The antibiotic-recognition domain of TipAS, here from a Lachnospiraceae bacterium, sets a binder two problems at once. Its helices present a greasy, aromatic surface, with Trp27, Phe34, Leu88 and Tyr104 among the exposed side chains, and that surface calls for close-fitting nonpolar partners. Around it sit charged residues, mostly lysines such as Lys23, Lys31 and Lys109, with an acid at Glu16, and these reward opposite charge. A good binder has to fill the first region and answer the second.

The binder is a small helical protein of 83 residues. Each trial changes one or more of its residues and is compared with the baseline, the best design so far. All structures and outcomes here are computed by a prediction model, not measured, and may not reflect real binding.

Target sequence: MKNGKKHYIKTVSSEEMQKGYAKVVEWYGGKEQFLSVANNPISKEAAESYNQQFDNLLYKLAAKKVCSPDSSEVRELVSEYGFLMKQLSQIKKEHGLMVAQAQYYRNEKIKPMIDEKYGNGTAEFFAQAFEAFYKDK

Starting binder, the first baseline: MELSEEDLEDFIEILVSIFGDPDLFEPPLVKLAKSNDKVKKLIKTVAESDKGNFLVVAVSTLRKLLKVLVEQYEEEEEEEEEE

Folding the sequences together gives this model.
Amino acid sequence: MKNGKKHYIKTVSSEEMQKGYAKVVEWYGGKEQFLSVANNPISKEAAESYNQQFDNLLYKLAAKKVCSPDSSEVRELVSEYGFLMKQLSQIKKEHGLMVAQAQYYRNEKIKPMIDEKYGNGTAEFFAQAFEAFYKDK
Amino acid sequence: MELSEEDLEDFIEILVSIFGDPDLFEPPLVKLAKSNDKVKKLIKTVAESDKGNFLVVAVSTLRKLLKVLVEQYEEEEEEEEEE
């Protein structure tokens, strides 16, 4: 007899669960690859370093709001963001991850947070910059 | 619990949107969060996070949530084989 291990709540479709599970495996290139990443949590020191690097990048990107979202200076900053995000997430499929960033910065709950911190209209500018960079990839 | 059910669902939506595919991950994570206090606590950590480092905390937390989901799914599969 099993010793009280919990099962999933069975109200979610088995097919939907399998699709989500397969997507995670695909993102990391294998189940064991994902678990290896997940079992090595980001240290407090690394998290603080990532926070500072993202904060610096986003302030620099916000300062370019007067430029075209696909200008060379903006592209360089978006490229740095993508590299940093890939390092942070450890996801192997970079393109999908970065396309999702445009949607993230347009989320109604995130957009006000970004604009409060980095200035009015900044979240939408970020989303446009990410779209411009990754639409050809 | 301290977060309303609506707040819980809102933060899960935000978290899964970071990687894309919210339609795939939000339903199972919402269900898990309602029955698992560890998952609720992880989401609360993001909700209470410093505004200046939200993205890093959110990515780190989403990875932990996905780990719980994967491990629970595998435990269910193993137990079914024993039966």
């Amino acid at each position: 007899m099993k010793n009280g291990k919990k099962h999933y709540i069975k109200t979610v479709s088995s097919e939907e669960m399998q699709k989500g599970y397969a997507k995670v495996v695909e993102w990391y290139g294998g189940k064991e690859q994902f678990l290896s990443v997940a079992n090595n949590p980001i240290s407090k020191e690394a998290a603080e370093s990532y926070n500072q690097q993202f904060d610096n990048l986003l302030y620099k990107l916000a300062a370019k709001k007067v430029c075209s979202p696909d200008s060379s200076e903006v592209r360089e900053l978006v490229s740095e963001y993508g590299f940093l995000m890939k390092q942070l997430s450890q996801i192997k499929k970079e393109h999908g991850l970065m396309v999702a960033q445009a949607q993230y910065y347009r989320n109604e709950k995130i957009k006000p947070m970004i604009d409060e911190k980095y200035g009015n209209g900044t979240a939408e500018f970020f989303a446009q910059a990410f779209e411009a960079f990754y639409k050809d990839k | 619990m301290e977060l309303s059910e609506e707040d819980l669902e809102d933060f899960i939506e935000i978290l899964v949107s970071i990687f894309g595919d919210p339609d795939l991950f939000e339903p199972p994570l919402v269900k898990l969060a309602k029955s698992n206090d560890k998952v609720k606590k992880l989401i609360k950590t993001v909700a209470e996070s410093d505004k200046g480092n939200f993205l890093v905390v959110a990515v780190s937390t989403l990875r932990k949530l996905l780990k719980v989901l994967v491990e629970q799914y595998e435990e269910e599969e193993e137990e079914e084989e024993e039966e």

## Trial 1: Ile18Trp

Ile18 sits in binder helix 1. Its side chain packs against the target's Tyr104, while its backbone hydrogen-bonds to the target's Gln101. The swap puts a large aromatic ring there.

Ile18Trp is probably a worse binder, so the baseline stays. The model finds no trustworthy placement for the complex, leaving no new contacts to read. Tryptophan's bulk may simply be too much for this spot.

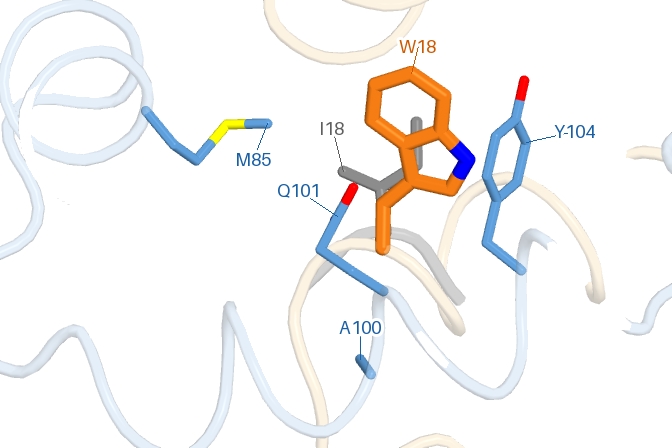
Ile18Trp in close-up, with target residues Met85, Ala100, Gln101 and Tyr104; the old side chain is gray, the new one orange and the target blue. Only one of the repeated predictions is pictured each time, with dashes for its possible hydrogen bonds; some don't hold up in repeat predictions, and the text doesn't count them.

## Trial 2: Ile18Phe and Ser35Trp

Phenylalanine now tests position 18, where isoleucine touches the target's Tyr104 and Gln101. In helix 2, Ser35, which makes only slight contact with the target's Ile9, becomes tryptophan.

Computed for the pair: weaker binding to the target. The baseline is unchanged. Phe18 still packs on Gln101 and Tyr104, but the backbone hydrogen bond is gone; Trp35 gains contact with the target's Thr11. Size at position 18 may again be the trouble, though Trp35 could share the blame.

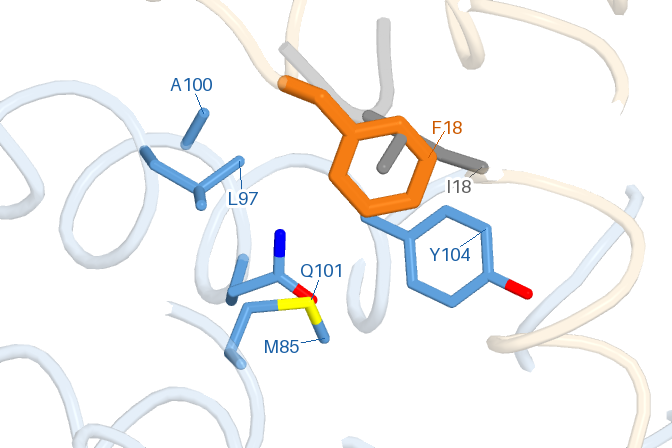
Ile18Phe beside target residues Met85, Leu97, Ala100, Gln101 and Tyr104.

## Trial 3: Phe25Tyr and Glu83Arg

Phe25, in helix 2, packs against the target's Gly20, Lys23, Val24 and Trp27. The swap to tyrosine adds a hydroxyl. Glu83, at the binder's tail, has no steady target contact and becomes arginine.

If these two swaps are introduced, the predicted verdict for binding is impairment, and they are not kept. Tyr25 holds on only to Lys23. The added polar group may suit this greasy patch poorly, but the tail swap is not ruled out as a contributor.

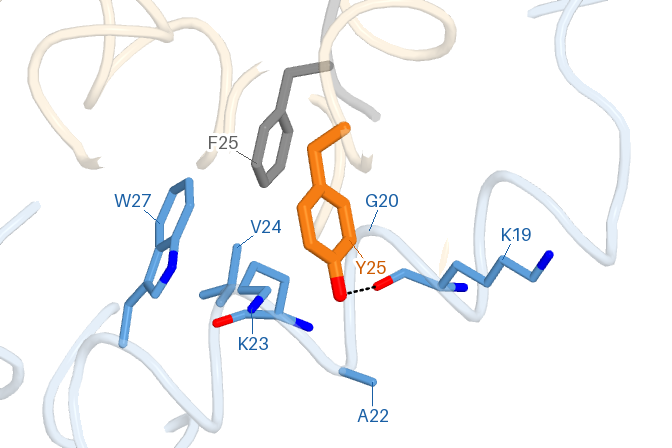
Phe25Tyr with target residues Lys19, Gly20, Ala22, Lys23, Val24 and Trp27.

## Trial 4: Asp10Gly and Asp21Glu

Asp10, in helix 1, forms a salt bridge with the target's Lys109; glycine removes that side chain. Asp21, in the loop that follows, lies close to the target's Lys23 and Trp27 without much contact. Glutamate keeps its charge and lengthens its reach.

The double variant's predicted affinity for the target increases, and it becomes the new baseline. Gly10 touches nothing steadily, while Glu21 packs on Lys23 and Trp27 and forms a salt bridge with Lys23. The longer acid plausibly helps, but the two swaps are never separated.

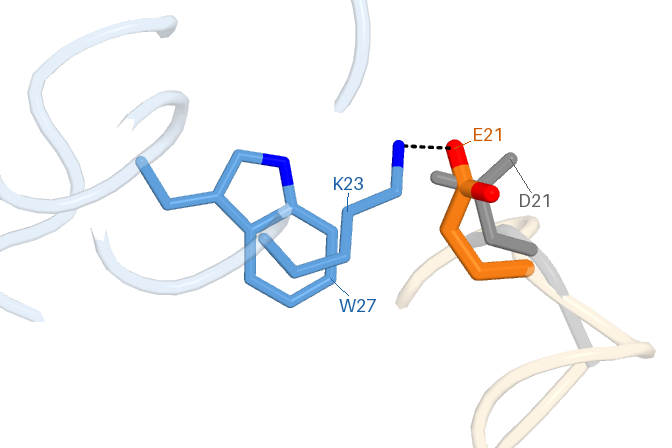
Asp21Glu near target residues Lys23 and Trp27.

## Trial 5: Glu83Asn

Glu83 is back at the tail, still without a steady target contact. The swap removes its negative charge.

Glu83Asn is probably a neutral change, and the baseline stays. Asn83 makes no steady contact either, which fits a position that lies outside the interface.

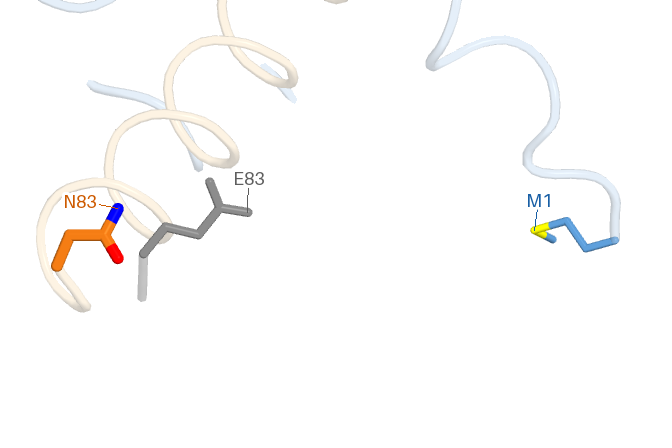
Glu83Asn, with the target's Met1 drawn.

## Trial 6: Leu66Ser and Glu79Lys

Leu66, in helix 4, packs on the target's Gly20, Val24 and Phe34. Serine is smaller and polar. Glu79, further along the same helix, has no steady contact and becomes lysine.

Computed for the pair: weaker binding to the target. Neither swap is kept. Ser66 still reaches Val24 and Phe34 but loses Gly20. A likely cause is the loss of greasy surface at position 66, although the charge reversal at 79 came along with it.

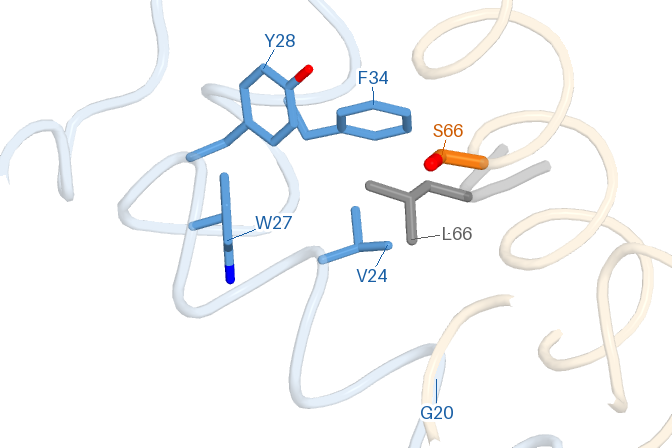
Leu66Ser with target residues Gly20, Val24, Trp27, Tyr28 and Phe34.

## Trial 7: Ser49Trp

Ser49 lies in a binder loop, near the target's Lys109 and Met113 but hardly in contact with them. The swap offers a large aromatic side chain.

If Ser49Trp is introduced, the predicted verdict for binding is impairment, so the baseline holds. Trp49 finds no steady partner. Elsewhere, backbone hydrogen bonds from the binder's Ser17 and Phe54 to the target's Tyr104 disappear. The bulky ring may disturb its surroundings without earning a contact.

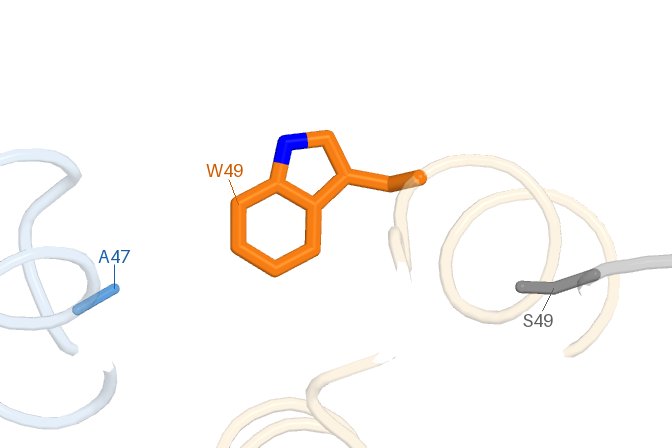
Ser49Trp near the target's Ala47, with the old binder laid onto the new pose.

## Trial 8: Asn53Glu and Val59Thr

Asn53, in a loop, uses its side chain to hydrogen-bond with the target's Asn51 backbone and with Asp55. Val59, in helix 4, packs on the target's Leu88 and Ser89. Glutamate and threonine replace them.

The double variant's predicted affinity for the target increases, and both swaps join the baseline. Glu53 now packs on Asn51, and Thr59 on Leu88. The binder also shifts on the target. These local contacts look no richer than before, so they don't explain the gain.

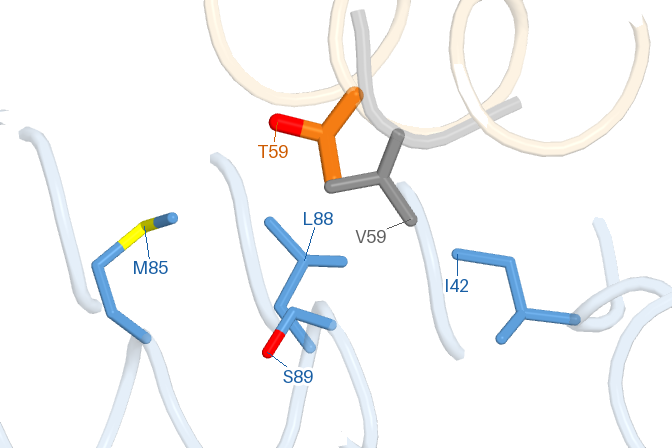
Val59Thr beside target residues Ile42, Met85, Leu88 and Ser89.

## Trial 9: Glu53Asp and Glu74Gly

Glu53 packs on the target's Asn51. Glu74, in helix 4, packs on the target's Tyr21 and Lys31 and forms a salt bridge with that lysine. The first swap shortens an acid; the second removes one.

The pair is probably a worse binder, and the baseline stays. Asp53 only grazes Asn51, and Gly74 has little left to offer Lys31. Losing the salt bridge is a reasonable suspect, but the trial doesn't isolate it.

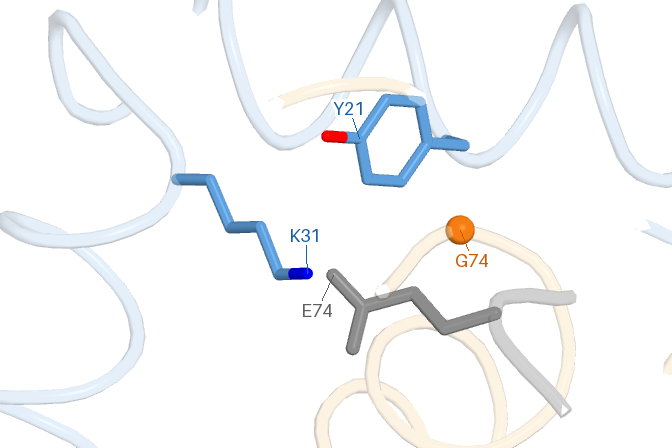
Glu74Gly facing target residues Tyr21 and Lys31.

## Trial 10: Pro28Val

Pro28, in helix 2, sits lightly against the target's Glu16 and Met17. Valine is also nonpolar, but lacks proline's rigid ring.

Computed for Pro28Val: tighter binding to the target. It enters the baseline. Val28 packs more firmly on Glu16. Valine also avoids the constraint proline places on a helix, which may help, though the contact change is small.

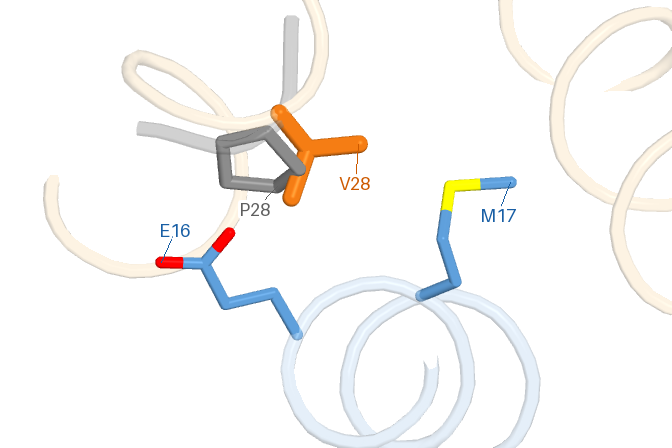
Pro28Val against target residues Glu16 and Met17.

## Trial 11: Lys31Arg

The binder's Lys31, in helix 2, forms a salt bridge with the target's Glu16. Arginine carries the same positive charge on a different head group.

If Lys31Arg is introduced, the predicted verdict for binding is no change, and the baseline keeps its lysine. Arg31 makes the same salt bridge, so charge probably matters more here than which basic residue supplies it.

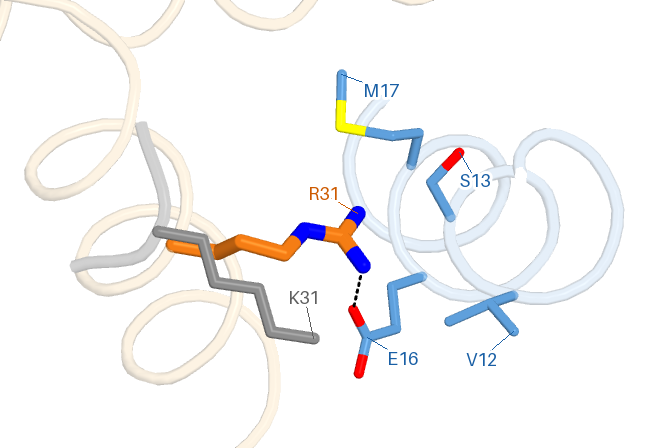
Lys31Arg with target residues Val12, Ser13, Glu16 and Met17.

## Trial 12: Val70Leu

Val70, in helix 4, packs on the target's Tyr21, Val24 and Phe34. Leucine is just one carbon larger.

The Val70Leu variant's predicted affinity for the target falls sharply, and the baseline is unchanged. Leu70 lists the same three partners, so the contacts alone don't account for the drop. A tight fit with no room for extra bulk is one possibility.

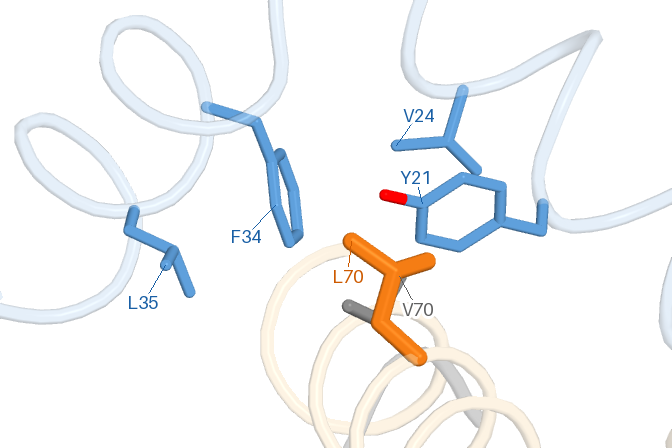
Val70Leu among target residues Tyr21, Val24, Phe34 and Leu35.

## Trial 13: Val70Ile

The same valine is swapped again, this time for isoleucine, which keeps the branch next to the backbone but is also one carbon larger.

Val70Ile is probably a worse binder, and valine stays. Ile70 keeps contact with Tyr21, Val24 and Phe34, while the binder's Glu74 loses its hydrogen bond to Tyr21. Extra size again offers a simple, tentative explanation.

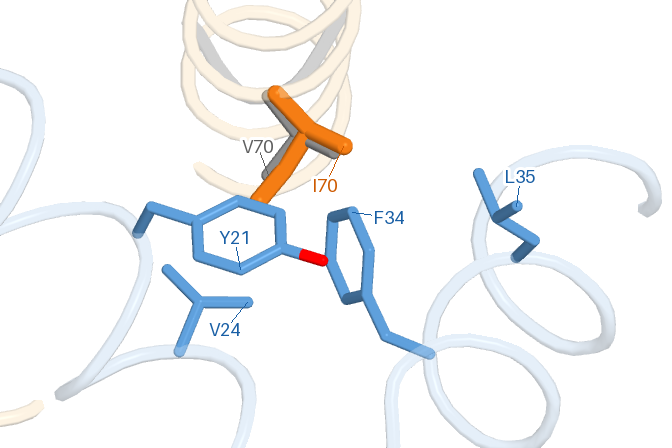
Val70Ile among target residues Tyr21, Val24, Phe34 and Leu35.

## Trial 14: Ile18Val, Leu66Ile, Val70Ile and Tyr73Trp

Four swaps arrive together. Ile18 touches the target's Gln101 and Tyr104; Leu66 packs on Val24 and Phe34; Val70 on Tyr21, Val24 and Phe34; and Tyr73, in helix 4, on Met17, Gln18 and Tyr21.

Computed for the set: much weaker binding to the target. None is kept. Val18 retains its contacts, but Ile66 loses Val24, Ile70 loses Tyr21 and Val24, and Trp73 loses Gln18. The helix 4 swaps may fit less well, but no single one can be blamed.

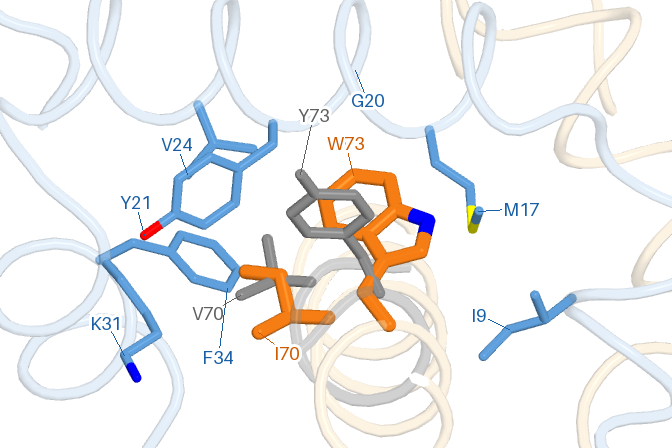
Val70Ile and Tyr73Trp with target residues Ile9, Met17, Gly20, Tyr21, Val24, Lys31 and Phe34.

## Trial 15: Ile14Gly, Phe54Tyr, Arg63Gly and Glu79Asp

Ile14, in helix 1, packs on the target's Lys109 and Ile110. Phe54, in helix 4, packs on Tyr104, Ile110 and Met113. Arg63 packs on Val37 and Ile42, and its side chain hydrogen-bonds to the backbone of Leu88. Glu79 is barely in reach of Lys10.

If all four are introduced, the predicted verdict for binding is severe impairment, so the baseline stays. The model no longer places the binder with any confidence. Two glycines strip away contacting side chains, which may be part of the cause.

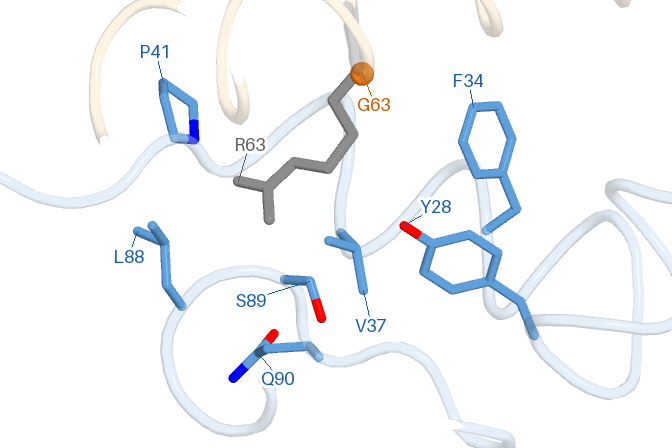
Arg63Gly near target residues Tyr28, Phe34, Val37, Pro41, Leu88, Ser89 and Gln90.

## Trial 16: Lys31Gly, Leu66Arg, Gln72Lys and Glu79Gln

Lys31 holds its salt bridge with the target's Glu16, Leu66 packs on Val24 and Phe34, Gln72 packs on Met17, and Glu79 sits at the edge near Lys10. The swaps remove one charge and place new positive ones at 66 and 72.

The variant's predicted affinity for the target drops heavily, and nothing is carried forward. Again there is no reliable pose. A charged arginine in a greasy spot and a lost salt bridge are both plausible causes, untested separately.

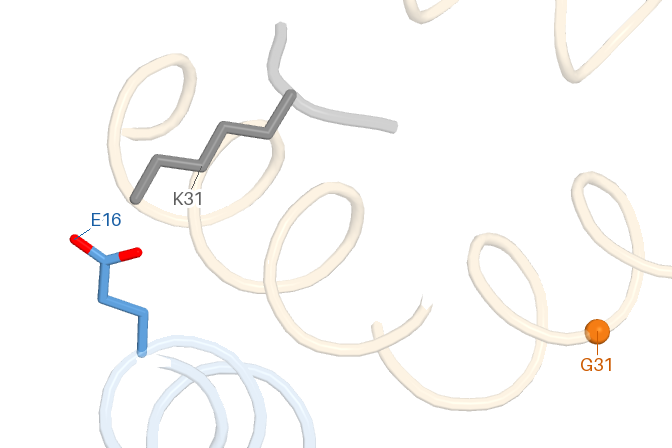
Lys31Gly near the target's Glu16, with the variant laid onto the earlier design's pose.

## Trial 17: Glu13Asp and Leu55Val

Glu13, in helix 1, comes near the target's Asn107. Leu55, in helix 4, packs on the target's Phe54 and Tyr104. Both swaps shorten the side chain and keep its character.

The pair is probably a worse binder, and the baseline stays. Yet Asp13 gains a hydrogen bond to Asn107, and Val55 touches Met85 as well as its old partners. The contacts don't explain the result.

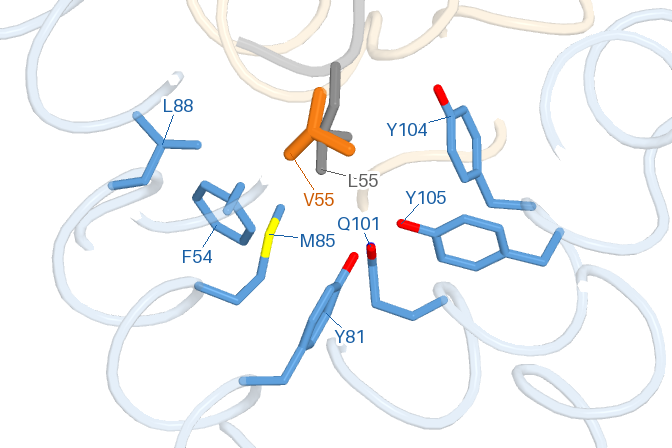
Leu55Val with target residues Phe54, Tyr81, Met85, Leu88, Gln101, Tyr104 and Tyr105.

## Trial 18: Phe25Glu and Leu55Met

Phe25 packs on the target's Gly20, Lys23, Val24 and Trp27, and Leu55 on Phe54 and Tyr104. Glutamate brings charge to the first position; methionine keeps the second nonpolar.

Computed for the pair: much weaker binding to the target. Neither is kept. Glu25 has no steady contact, while Met55 keeps its partners and adds Met85. Losing the aromatic ring at 25 is the likelier problem, though the swaps aren't tested apart.

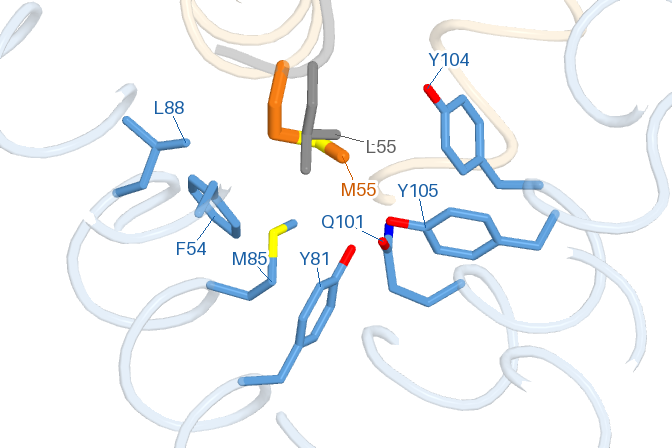
Leu55Met with target residues Phe54, Tyr81, Met85, Leu88, Gln101, Tyr104 and Tyr105.

## Trial 19: Ile18Val, Leu24Ile, Arg63Ile and Glu77Leu

Ile18 touches the target's Gln101 and Tyr104. Leu24, in helix 2, packs on Lys19 and Lys23. Arg63 packs on Val37 and Ile42 and hydrogen-bonds to Leu88's backbone. Glu77, in helix 4, has no steady contact.

If the four are introduced, the predicted verdict for binding is improvement, and they become the baseline. Val18 and Ile24 keep their contacts, Leu77 gains none, and Ile63 trades its old partners for Phe34 and Ala38. That greasier match may help, but the credit belongs to the set.

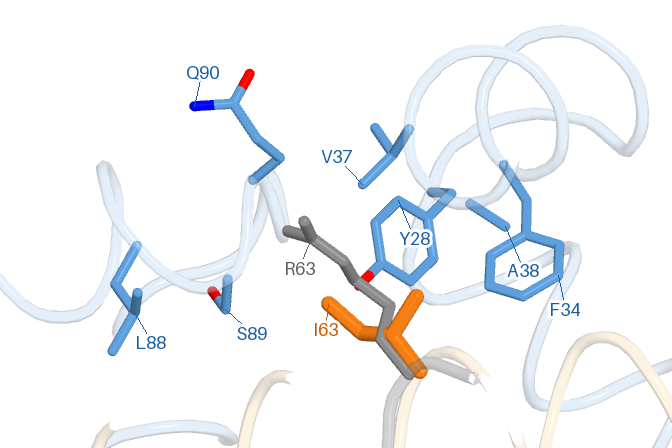
Arg63Ile with target residues Tyr28, Phe34, Val37, Ala38, Leu88, Ser89 and Gln90.

## What this target wants

The last baseline is the best design overall, and it is predicted to be a far better binder than the starting one.

Final binder: MELSEEDLEGFIEILVSVFGEPDIFEPVLVKLAKSNDKVKKLIKTVAESDKGEFLVVATSTLIKLLKVLVEQYEEELEEEEEE

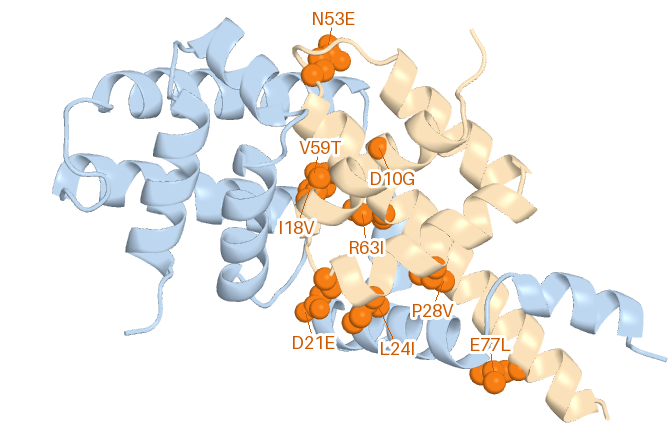
The whole final complex, with the target in pale blue, the binder in pale orange and the side chains that differ from the start as orange spheres.

The predictions favor a nonpolar core matched closely in size. At binder position 70, valine against Tyr21, Val24 and Phe34 is the clearest case, since both larger aliphatics do worse on their own. Position 18 favors a modest aliphatic beside Tyr104: tryptophan fails alone, phenylalanine fails in company, and valine appears in both a losing and a winning set. Position 25 appears to want phenylalanine against Val24 and Trp27, and position 66 leucine near Val24 and Phe34, though every swap at these two came with others. Position 28 accepts valine better than proline.

Around that core, the predictions favor charges that answer the target's own. A basic residue at 31 pairs with Glu16, and lysine and arginine serve equally well. Acids at 21 and 74 pair with Lys23 and Lys31, with support that is suggestive rather than isolated.

What to avoid, on these predictions, is extra bulk at 70, large aromatics at 18 or 49, and, more tentatively, polar or charged side chains at 25 and 66. Contact lists deserve caution too: leucine at 70 keeps every partner valine had and still fares far worse.